# A minibinder against an alphaproteobacterial type VI secretion protein

The starting design is an 87-residue minibinder with several strands and a helix. Its target is a type VI secretion protein from Alphaproteobacteria, possibly a single domain of it, and at the outset the binder cannot be placed on it with any certainty.

Target sequence: MIGTAYAVVDGIDGRTHHIKLPDIESSGDSAPGSIVELRSFEDAKGNRRVALAARSDLSIEAQTTASGATWLDRQLVARDPADLAGGFGLEVKQAMEARAEHLVREGMARRDGERILFNRNLIGTIRQRELDVLGNRLATETGAPFQKYADGEFVAGAYSRRFALASGRFAMIDDGLGFKLVPWTPSIETHIGQHISGVGRTDGGVDWSFGRKRGLGL

Starting binder sequence: MRRRDLTVRGRLVPVAPDPFGDEDPEVIVTLDGRRHRFVVFADEPTAVDGLPLDSEIVLRALAALADGPDATLTEENLTITVRPRRR

Structure prediction before any mutation:
């Protein structure tokens, strides 16, 4: 039964892709208009697998002026830019131009002749600004301090809320003394309301360890 | 088209609620000079001429349905045409 278990992707390659989604709901709750990455591959057993990963909850139009780090920003700074073709690819090209102009107006980039030079660590800077705004607001609402974490640092607490920001999806992890905002992945969603723990990574994620809580009241 | 791996970035598209009205779409696929034809009932394709229902080619043909009647996709050794089934 293909009609209820498939996705349609308007590719930046100028083609429309219609892919059967097998038993895996890897994309979760991506909405129409969002940016996704579709992968089709053969696993080690020779079975055809399809994965649909969320890349942005925002449409490309909304991204052009968004206050967070967008998928368009990642395209603008990529060392190996994607080939953009036809239909949606042309829409992306135009949106990238609009986003670059927006970044210049915001002081995150500058014109140098015919090109635009982006500030160093553009993605990290804009993402952290968005997280600081959310974190400060949540700190006011909850009365608990917003805490940051580094790679290698232990991260633990109750996974209480999920947020869809321009910079991506984030989870609130509350340890009773404060809270952290960490990148959300589908793997943690079944643990909402539960205490989870892991170790921070250099890419800003967390290597979660589910089901074993040595820190229970200890 | 590489049959082993595919990676595509793009925009998730809503399936058109009724791109063909009450008509069942007919899809004609020519692959390496061989013609295959199948009809899509409501929520599933009916294979004709032996194409697997979950093949990448069938999935791409179903994606062409979102472009509406008379959509055509042409690649080097592959042509996909979507049309309303003749009455």
């Amino acid at each position: 039964m293909i009609g209820t278990a498939y996705a349609v992707v308007d590719g930046i390659d100028g083609r429309t892709h219609h892919i059967k989604l097998p038993d895996i709901e890897s994309s979760g709750d991506s909405a129409p208009g969002s940016i996704v990455e579709l992968r089709s591959f053969e696993d080690a057993k020779g079975n055809r697998r399809v994965a649909l990963a969320a890349r942005s909850d925002l449409s490309i139009e909304a991204q052009t002026t968004a206050s967070g780090a967008t998928w368009l920003d990642r395209q603008l700074v990529a060392r190996d830019p994607a080939d953009l073709a036809g239909g949606f690819g042309l829409e992306v090209k135009q949106a990238m131009e609009a986003r670059a102009e927006h970044l210049v107006r915001e002081g995150m980039a500058r014109r140098d002749g015919e090109r635009i030079l982006f500030n160093r660590n553009l993605i990290g800077t804009i993402r952290q600004r968005e997280l600081d705004v959310l974190g400060n607001r949540l700190a006011t609402e909850t009365g608990a301090p917003f805490q940051k974490y580094a790679d290698g640092e232990f991260v633990a607490g109750a996974y209480s809320r999920r947020f869809a920001l321009a910079s991506g999806r984030f989870a609130m992890i509350d340890d009773g003394l404060g809270f952290k905002l960490v990148p959300w992945t589908p793997s943690i969603e079944t643990h909402i309301g539960q205490h989870i723990s892991g170790v921070g990574r250099t890419d800003g994620g967390v290597d979660w360890s589910f089901g074993r809580k040595r820190g229970l009241g200890l | 088209m590489r049959r082993r791996d595919l990676t595509v970035r793009g925009r998730l598209v809503p399936v058109a609620p009724d791109p063909f009205g009450d008509e069942d779409p007919e899809v004609i696929v020519t692959l390496d000079g061989r013609r295959h034809r199948f009809v899509v009932f409501a929520d599933e394709p009916t294979a004709v001429d032996g194409l697997p229902l979950d093949s990448e080619i069938v999935l791409r043909a179903l994606a062409a349905l979102a472009d509406g009647p008379d959509a055509t996709l042409t690649e080097e050794n592959l042509t996909i045409t979507v049309r309303p089934r003749r009455r």

All structures and effects here are computed rather than measured, each effect coming from a comparison of predicted interfaces. Edits always refer to the binder. Each mutant is made from, and judged against, the parent sequence, meaning the best design so far.

## 1. Mutant p.Glu44Asp

The edit p.Glu44Asp is predicted to leave binding about where it was. It shortens an acidic loop side chain by one methylene and keeps the charge. Neither version settles into a reliable pose, so there are no contacts to interpret, and the starting design remains the parent sequence.

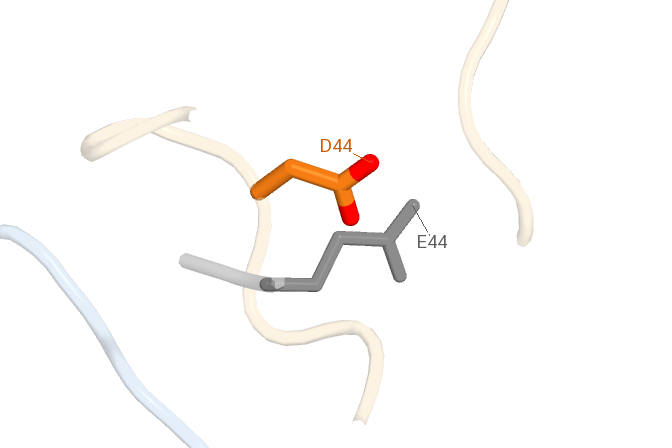
The p.Glu44Asp site with the old binder overlaid on the new pose, old side chain gray and new orange; target residues, blue in close-ups, are too distant to appear. Only one of the repeated predictions is pictured each time, with dashes for its possible hydrogen bonds; the discussion ignores those that don't recur across predictions.

## 2. Mutant p.Arg11Phe with p.Arg60Gln

The binder bearing p.Arg11Phe and p.Arg60Gln is expected to engage the target less tightly than the parent sequence does. Two positive charges disappear, replaced by an aromatic ring in the first strand and a neutral amide in the helix. With no dependable pose for either design, the loss cannot be traced to a contact or to one edit. Both are dropped.

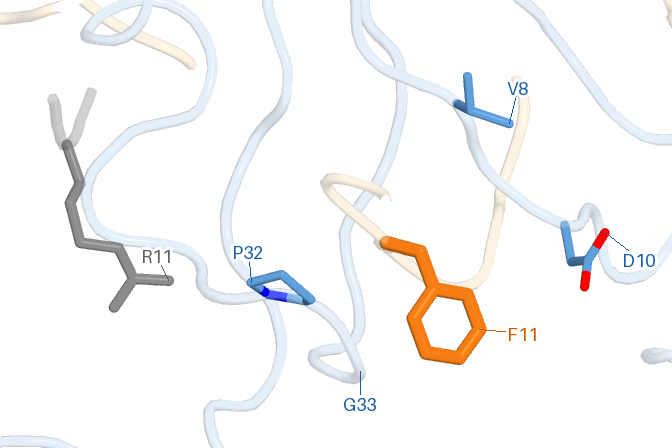
The p.Arg11Phe site with target Val8, Asp10, Pro32 and Gly33, the old binder overlaid on the new pose.

## 3. Mutant p.Asp43Leu with p.Ala63Gly

With p.Asp43Leu and p.Ala63Gly, the modelled complex seems more loosely bound. A loop carboxylate becomes hydrophobic, and the helix acquires a glycine, which generally destabilizes helices. Either could be costly, but the binder's placement is still uncertain and offers no explanation. Neither edit is kept.

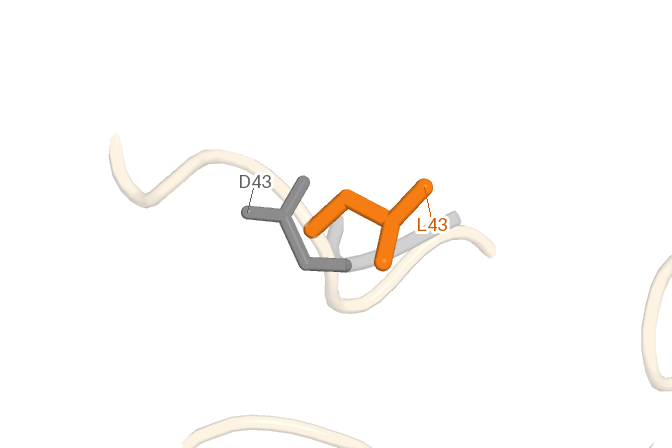
The p.Asp43Leu site, the old binder overlaid on the new pose, with no target residue in range.

## 4. Mutant p.Pro14His with p.Val48Ile

Together, p.Pro14His and p.Val48Ile render the binder more potent in predicted binding, and a definite pose emerges. In the binder's first strand, His14 hydrogen-bonds to target Tyr6, lies against target Tyr6 and Val8, and pairs its backbone with that valine. In the fourth strand, Ile48 pairs with the backbone of target Thr16.

Proline lacks an amide hydrogen, so replacing it plausibly frees the first strand to pair, although this mutant alone cannot separate the edits. Both enter the parent sequence.

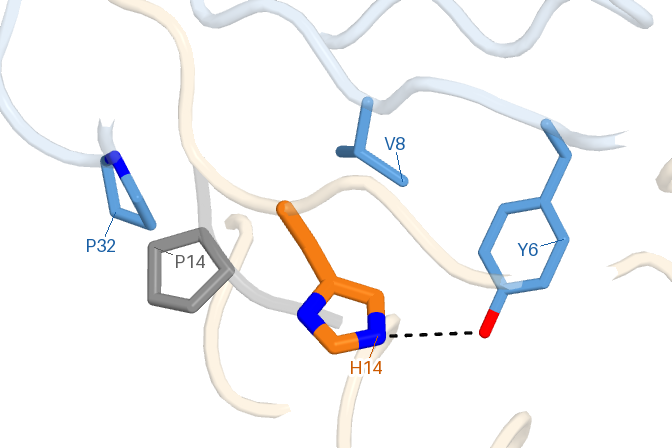
The p.Pro14His site with target Tyr6, Val8 and Pro32.

## 5. Mutant p.Arg11Met with p.Asp24Pro

The variant with p.Arg11Met and p.Asp24Pro shows far poorer predicted binding, and its pose becomes uncertain. In the parent sequence, binder Arg11 forms salt bridges with target Asp10 and Glu91, pairs with the backbone of that aspartate, and rests against target Gly33 and Phe88. Methionine cannot supply those bridges, which is a likely cause. Binder Asp24 has no lasting contact to lose, but proline could distort its loop, so the blame is unresolved. Both edits are discarded.

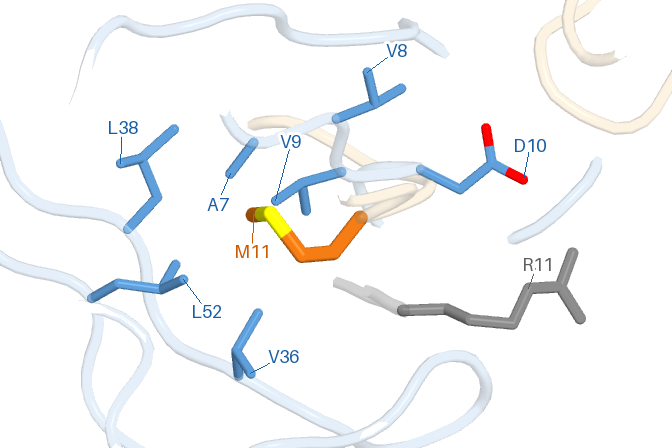
The p.Arg11Met site, the mutant overlaid on the earlier pose, with target residues including Val8, Val9, Asp10 and Val36.

## 6. Mutant p.Arg3Asn with p.Asp43Glu

Under p.Arg3Asn and p.Asp43Glu, the interface is predicted to become neither stronger nor weaker. Binder Arg3 makes a backbone hydrogen bond to target Arg48, which Asn3 only grazes. Binder Asp43 brushes target Ile19 and Arg48, while Glu43 has no steady partner. These loop contacts may matter little, or gains elsewhere may offset them, such as a salt bridge from binder Arg9 to target Glu37. The parent sequence stands.

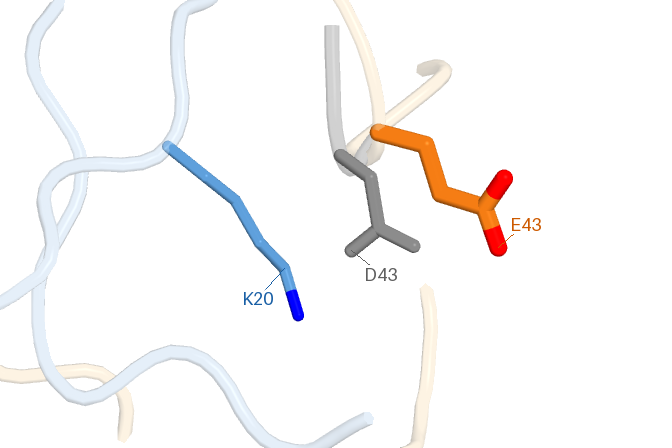
The p.Asp43Glu site with target Lys20.

## 7. Mutant p.Leu12Val with p.Ala16Phe

The pair p.Leu12Val and p.Ala16Phe is worth a look, because it alters the first strand twice without moving predicted binding. Binder Val12 trades contact with target Ser30 for Pro32 and keeps the backbone bonds to target Gly33 and Ser34. Binder Phe16, like alanine, pairs with and leans on target Tyr6, while binder His14 loses its side-chain contacts. The preserved backbone pairing may explain the tolerance. Neither edit is retained.

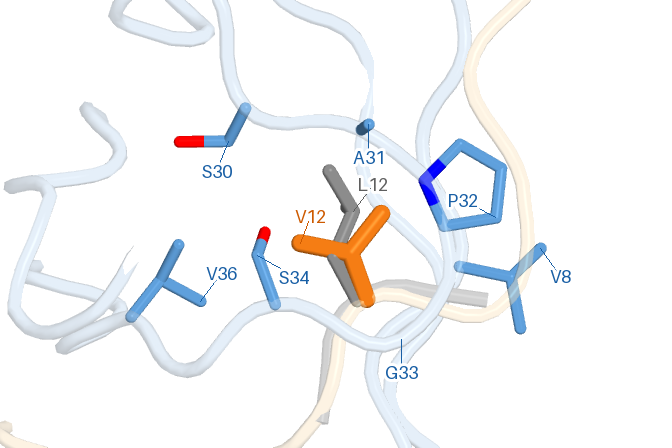
The p.Leu12Val site with target Val8, Ser30 through Ser34, and Val36.

## 8. Mutant p.Asp22Leu with p.Asp24Tyr

The binder bearing p.Asp22Leu and p.Asp24Tyr is computed to engage the target about as tightly as the parent sequence does. Neither loop aspartate has a persistent partner. After the change, binder Leu22 just reaches target Lys20 and binder Tyr24 makes no stable contact, so the added hydrophobic surface apparently finds little to cover. The edits are set aside.

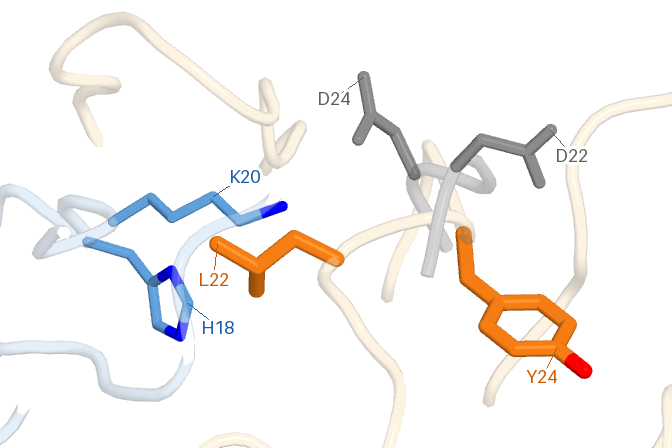
The p.Asp22Leu and p.Asp24Tyr sites with target His18 and Lys20, the old binder overlaid on the new pose.

## 9. Mutant p.Arg2Tyr with p.Ala16Phe

With p.Arg2Tyr and p.Ala16Phe, the modelled complex seems just as tightly bound. Where binder Arg2 has no regular contact, Tyr2 lies against target Ile19, Ser40 and Val50 and makes hydrogen bonds with target Lys20 and Arg48. Binder Phe16 stays on target Tyr6, and binder His14 again loses its side-chain contacts, suggesting that the two rings compete for space. Gains and losses may cancel, and the parent sequence is unchanged.

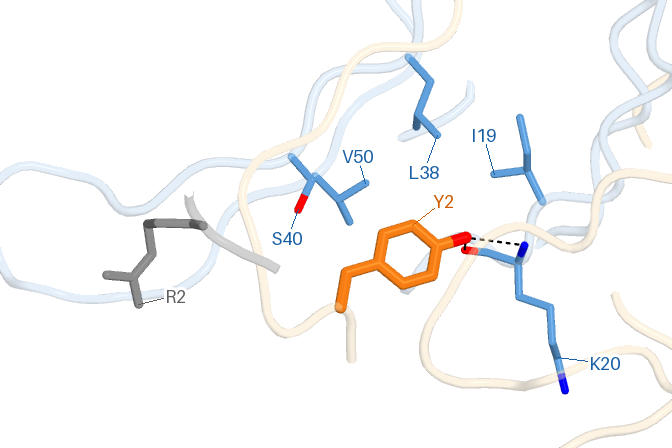
The p.Arg2Tyr site with target Ile19, Lys20, Leu38, Ser40 and Val50, the old binder overlaid on the new pose.

## 10. Mutant p.Phe41Asp

The edit p.Phe41Asp renders the binder neither more nor less potent in predicted binding. Binder Phe41, in a loop, rests on target Lys20. Aspartate could in principle pair with that lysine, but it makes only a glancing contact and no salt bridge. The ring thus appears dispensable, though the edit is not adopted.

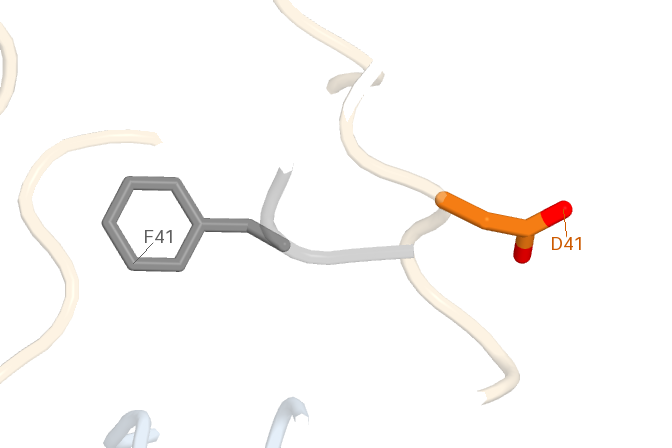
The p.Phe41Asp site, the old binder overlaid on the new pose, with no target residue near enough to draw.

## 11. Mutant p.Asp24Tyr

The p.Asp24Tyr variant shows essentially unchanged predicted binding. This time the tyrosine does lie against target Lys20, and binder Phe41 gains a backbone hydrogen bond to target His18. As in the preceding mutant, packing against this flexible lysine seems to count for little. The parent sequence keeps Asp24.

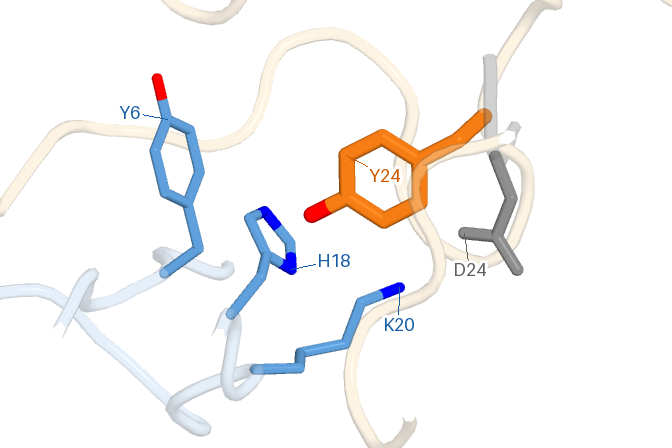
The p.Asp24Tyr site with target Tyr6, His18 and Lys20.

## 12. Mutant p.Val40Ile

Under p.Val40Ile, the interface is predicted to become much stronger. Position 40, in the binder's third strand, packs against target His18 before and after. Isoleucine keeps the branching that suits a strand and adds one carbon, which may fit the histidine ring more snugly.

Elsewhere, binder Arg3 gains a salt bridge to target Glu42 and binder Asp5 loses one to target Arg48, while several other shifts also occur in neutral mutants. The contacts do not fully explain so large a gain, but it belongs to this single edit, which joins the parent sequence.

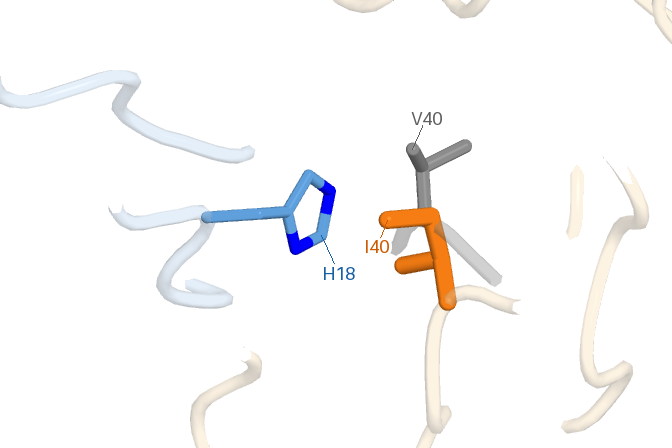
The p.Val40Ile site with target His18.

## 13. Mutant p.Arg9Leu with p.Pro25Ala

The pair p.Arg9Leu and p.Pro25Ala is worth a look, because it improves predicted binding. In the first strand, Leu9 gives up arginine's salt bridge to target Glu37 but still packs against that residue and target Ile12, keeping the backbone bond to the latter. It also reaches target Trp71, suggesting a patch suited to a hydrophobic side chain. Binder position 25, in the second strand, has no steady contact in either form, though it could act through the fold. Both edits are carried forward.

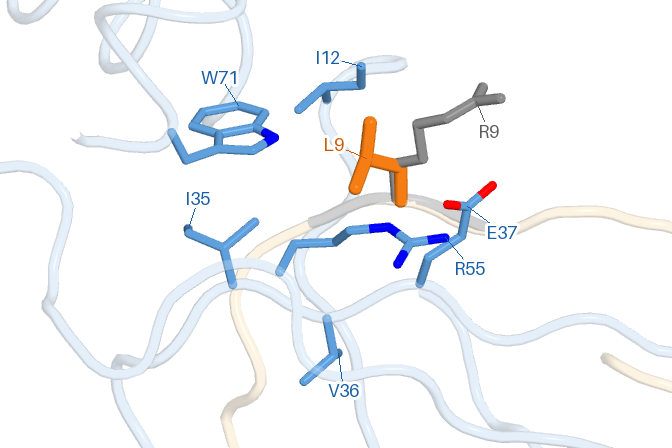
The p.Arg9Leu site with target residues including Ile12, Glu37 and Trp71.

## 14. Mutant p.Leu9Met with p.Asp18Ala

The binder bearing p.Leu9Met and p.Asp18Ala is expected to engage the target far less tightly than the parent sequence does. Binder Met9 keeps all of leucine's partners. In the loop after the first strand, Ala18 retains the backbone bond to target Thr4 but loses aspartate's salt bridge to target Lys20 and its packing against target Tyr6. Binder Leu62 also loses a hydrogen bond to that tyrosine. The missing charge is a plausible cause, although methionine's flexibility may contribute. Neither edit is kept.

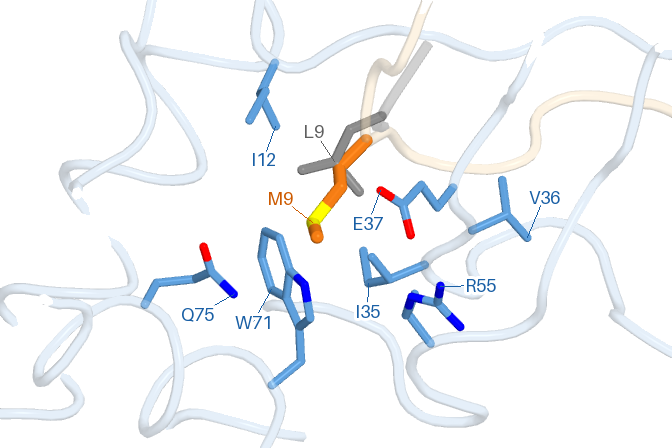
The p.Leu9Met site with target residues including Ile12, Glu37, Trp71 and Gln75.

## 15. Mutant p.Leu12Ile with p.Asp49Ser

With p.Leu12Ile and p.Asp49Ser, the modelled complex seems about as tightly bound as before. Binder Ile12 preserves leucine's backbone bonds and its packing against target Ser30 and Val36, and adds target Pro32. Binder Ser49 rests on target Arg15 as the aspartate does, with no salt bridge there to lose. The parent sequence stays as it is.

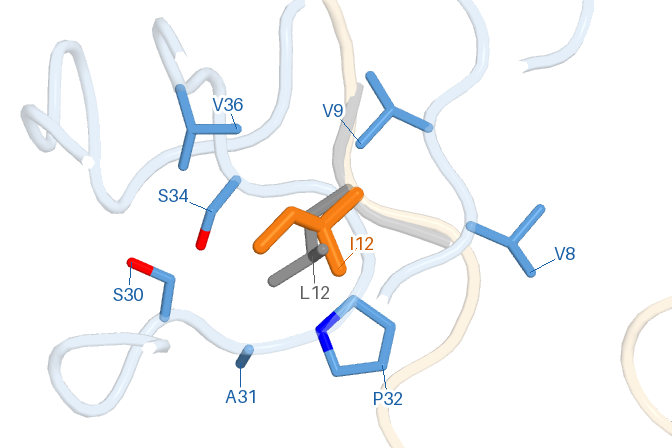
The p.Leu12Ile site with target residues including Ser30, Pro32, Ser34 and Val36.

## 16. Mutant p.Ile48Val

The reversion p.Ile48Val renders the binder neither more nor less potent in predicted binding. Either residue bonds to target Thr16 through the backbone, which needs no extra side-chain carbon. This points to p.Pro14His as the source of the gain in mutant 4, with the caveat that the surrounding sequence has since changed. The binder keeps Ile48.

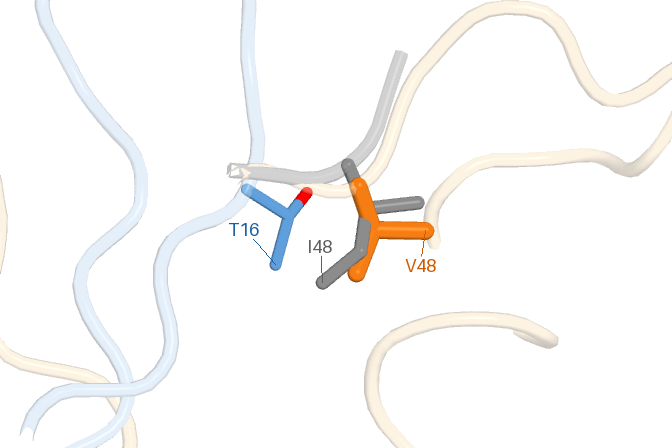
The p.Ile48Val site with target Thr16.

## The resulting design and what the target favors

The best design overall is mutant 13, which carries p.Arg9Leu, p.Pro14His, p.Pro25Ala, p.Val40Ile and p.Val48Ile. It has a well-defined modelled interface and is predicted to bind far better than the starting design.

Final binder sequence: MRRRDLTVLGRLVHVAPDPFGDEDAEVIVTLDGRRHRFVIFADEPTAIDGLPLDSEIVLRALAALADGPDATLTEENLTITVRPRRR

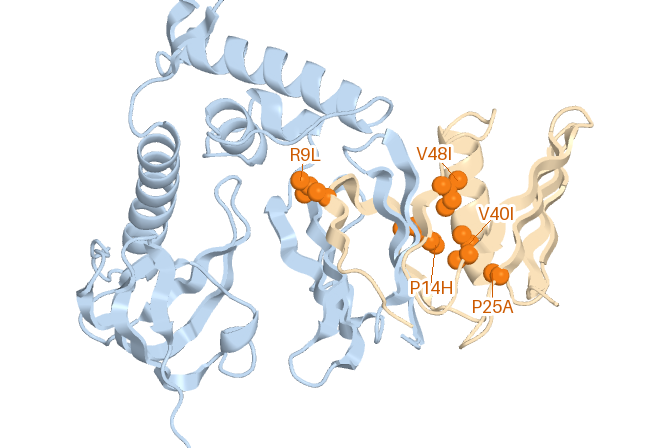
The whole final complex, target pale blue and binder pale orange, with side chains that differ from the start as orange spheres.

The predictions favor a binder that pairs backbones with the target's strands. Binder residues 6 to 18 bond along target residues 4 to 12 and 33 to 40, while binder Thr46 and Ile48 pair with target His18 and Thr16. The binder's helix adds contacts around target Tyr6.

On this frame, the clearest predicted preference is isoleucine over valine at binder position 40, against target His18. Evidence from paired edits also favors leucine at position 9 near target Trp71, arginine at 11 for target Asp10 and Glu91, a backbone hydrogen-bond donor such as histidine at 14, and aspartate at 18 for target Lys20. Binder positions 12 and 48 accept each branched aliphatic residue tried.

The predictions argue against proline at binder position 14 and against removing the charges at 11 and 18, although none of these is tested alone. They show no benefit from the larger or more hydrophobic loop residues tried at positions 2, 22 and 24, even where these add contacts.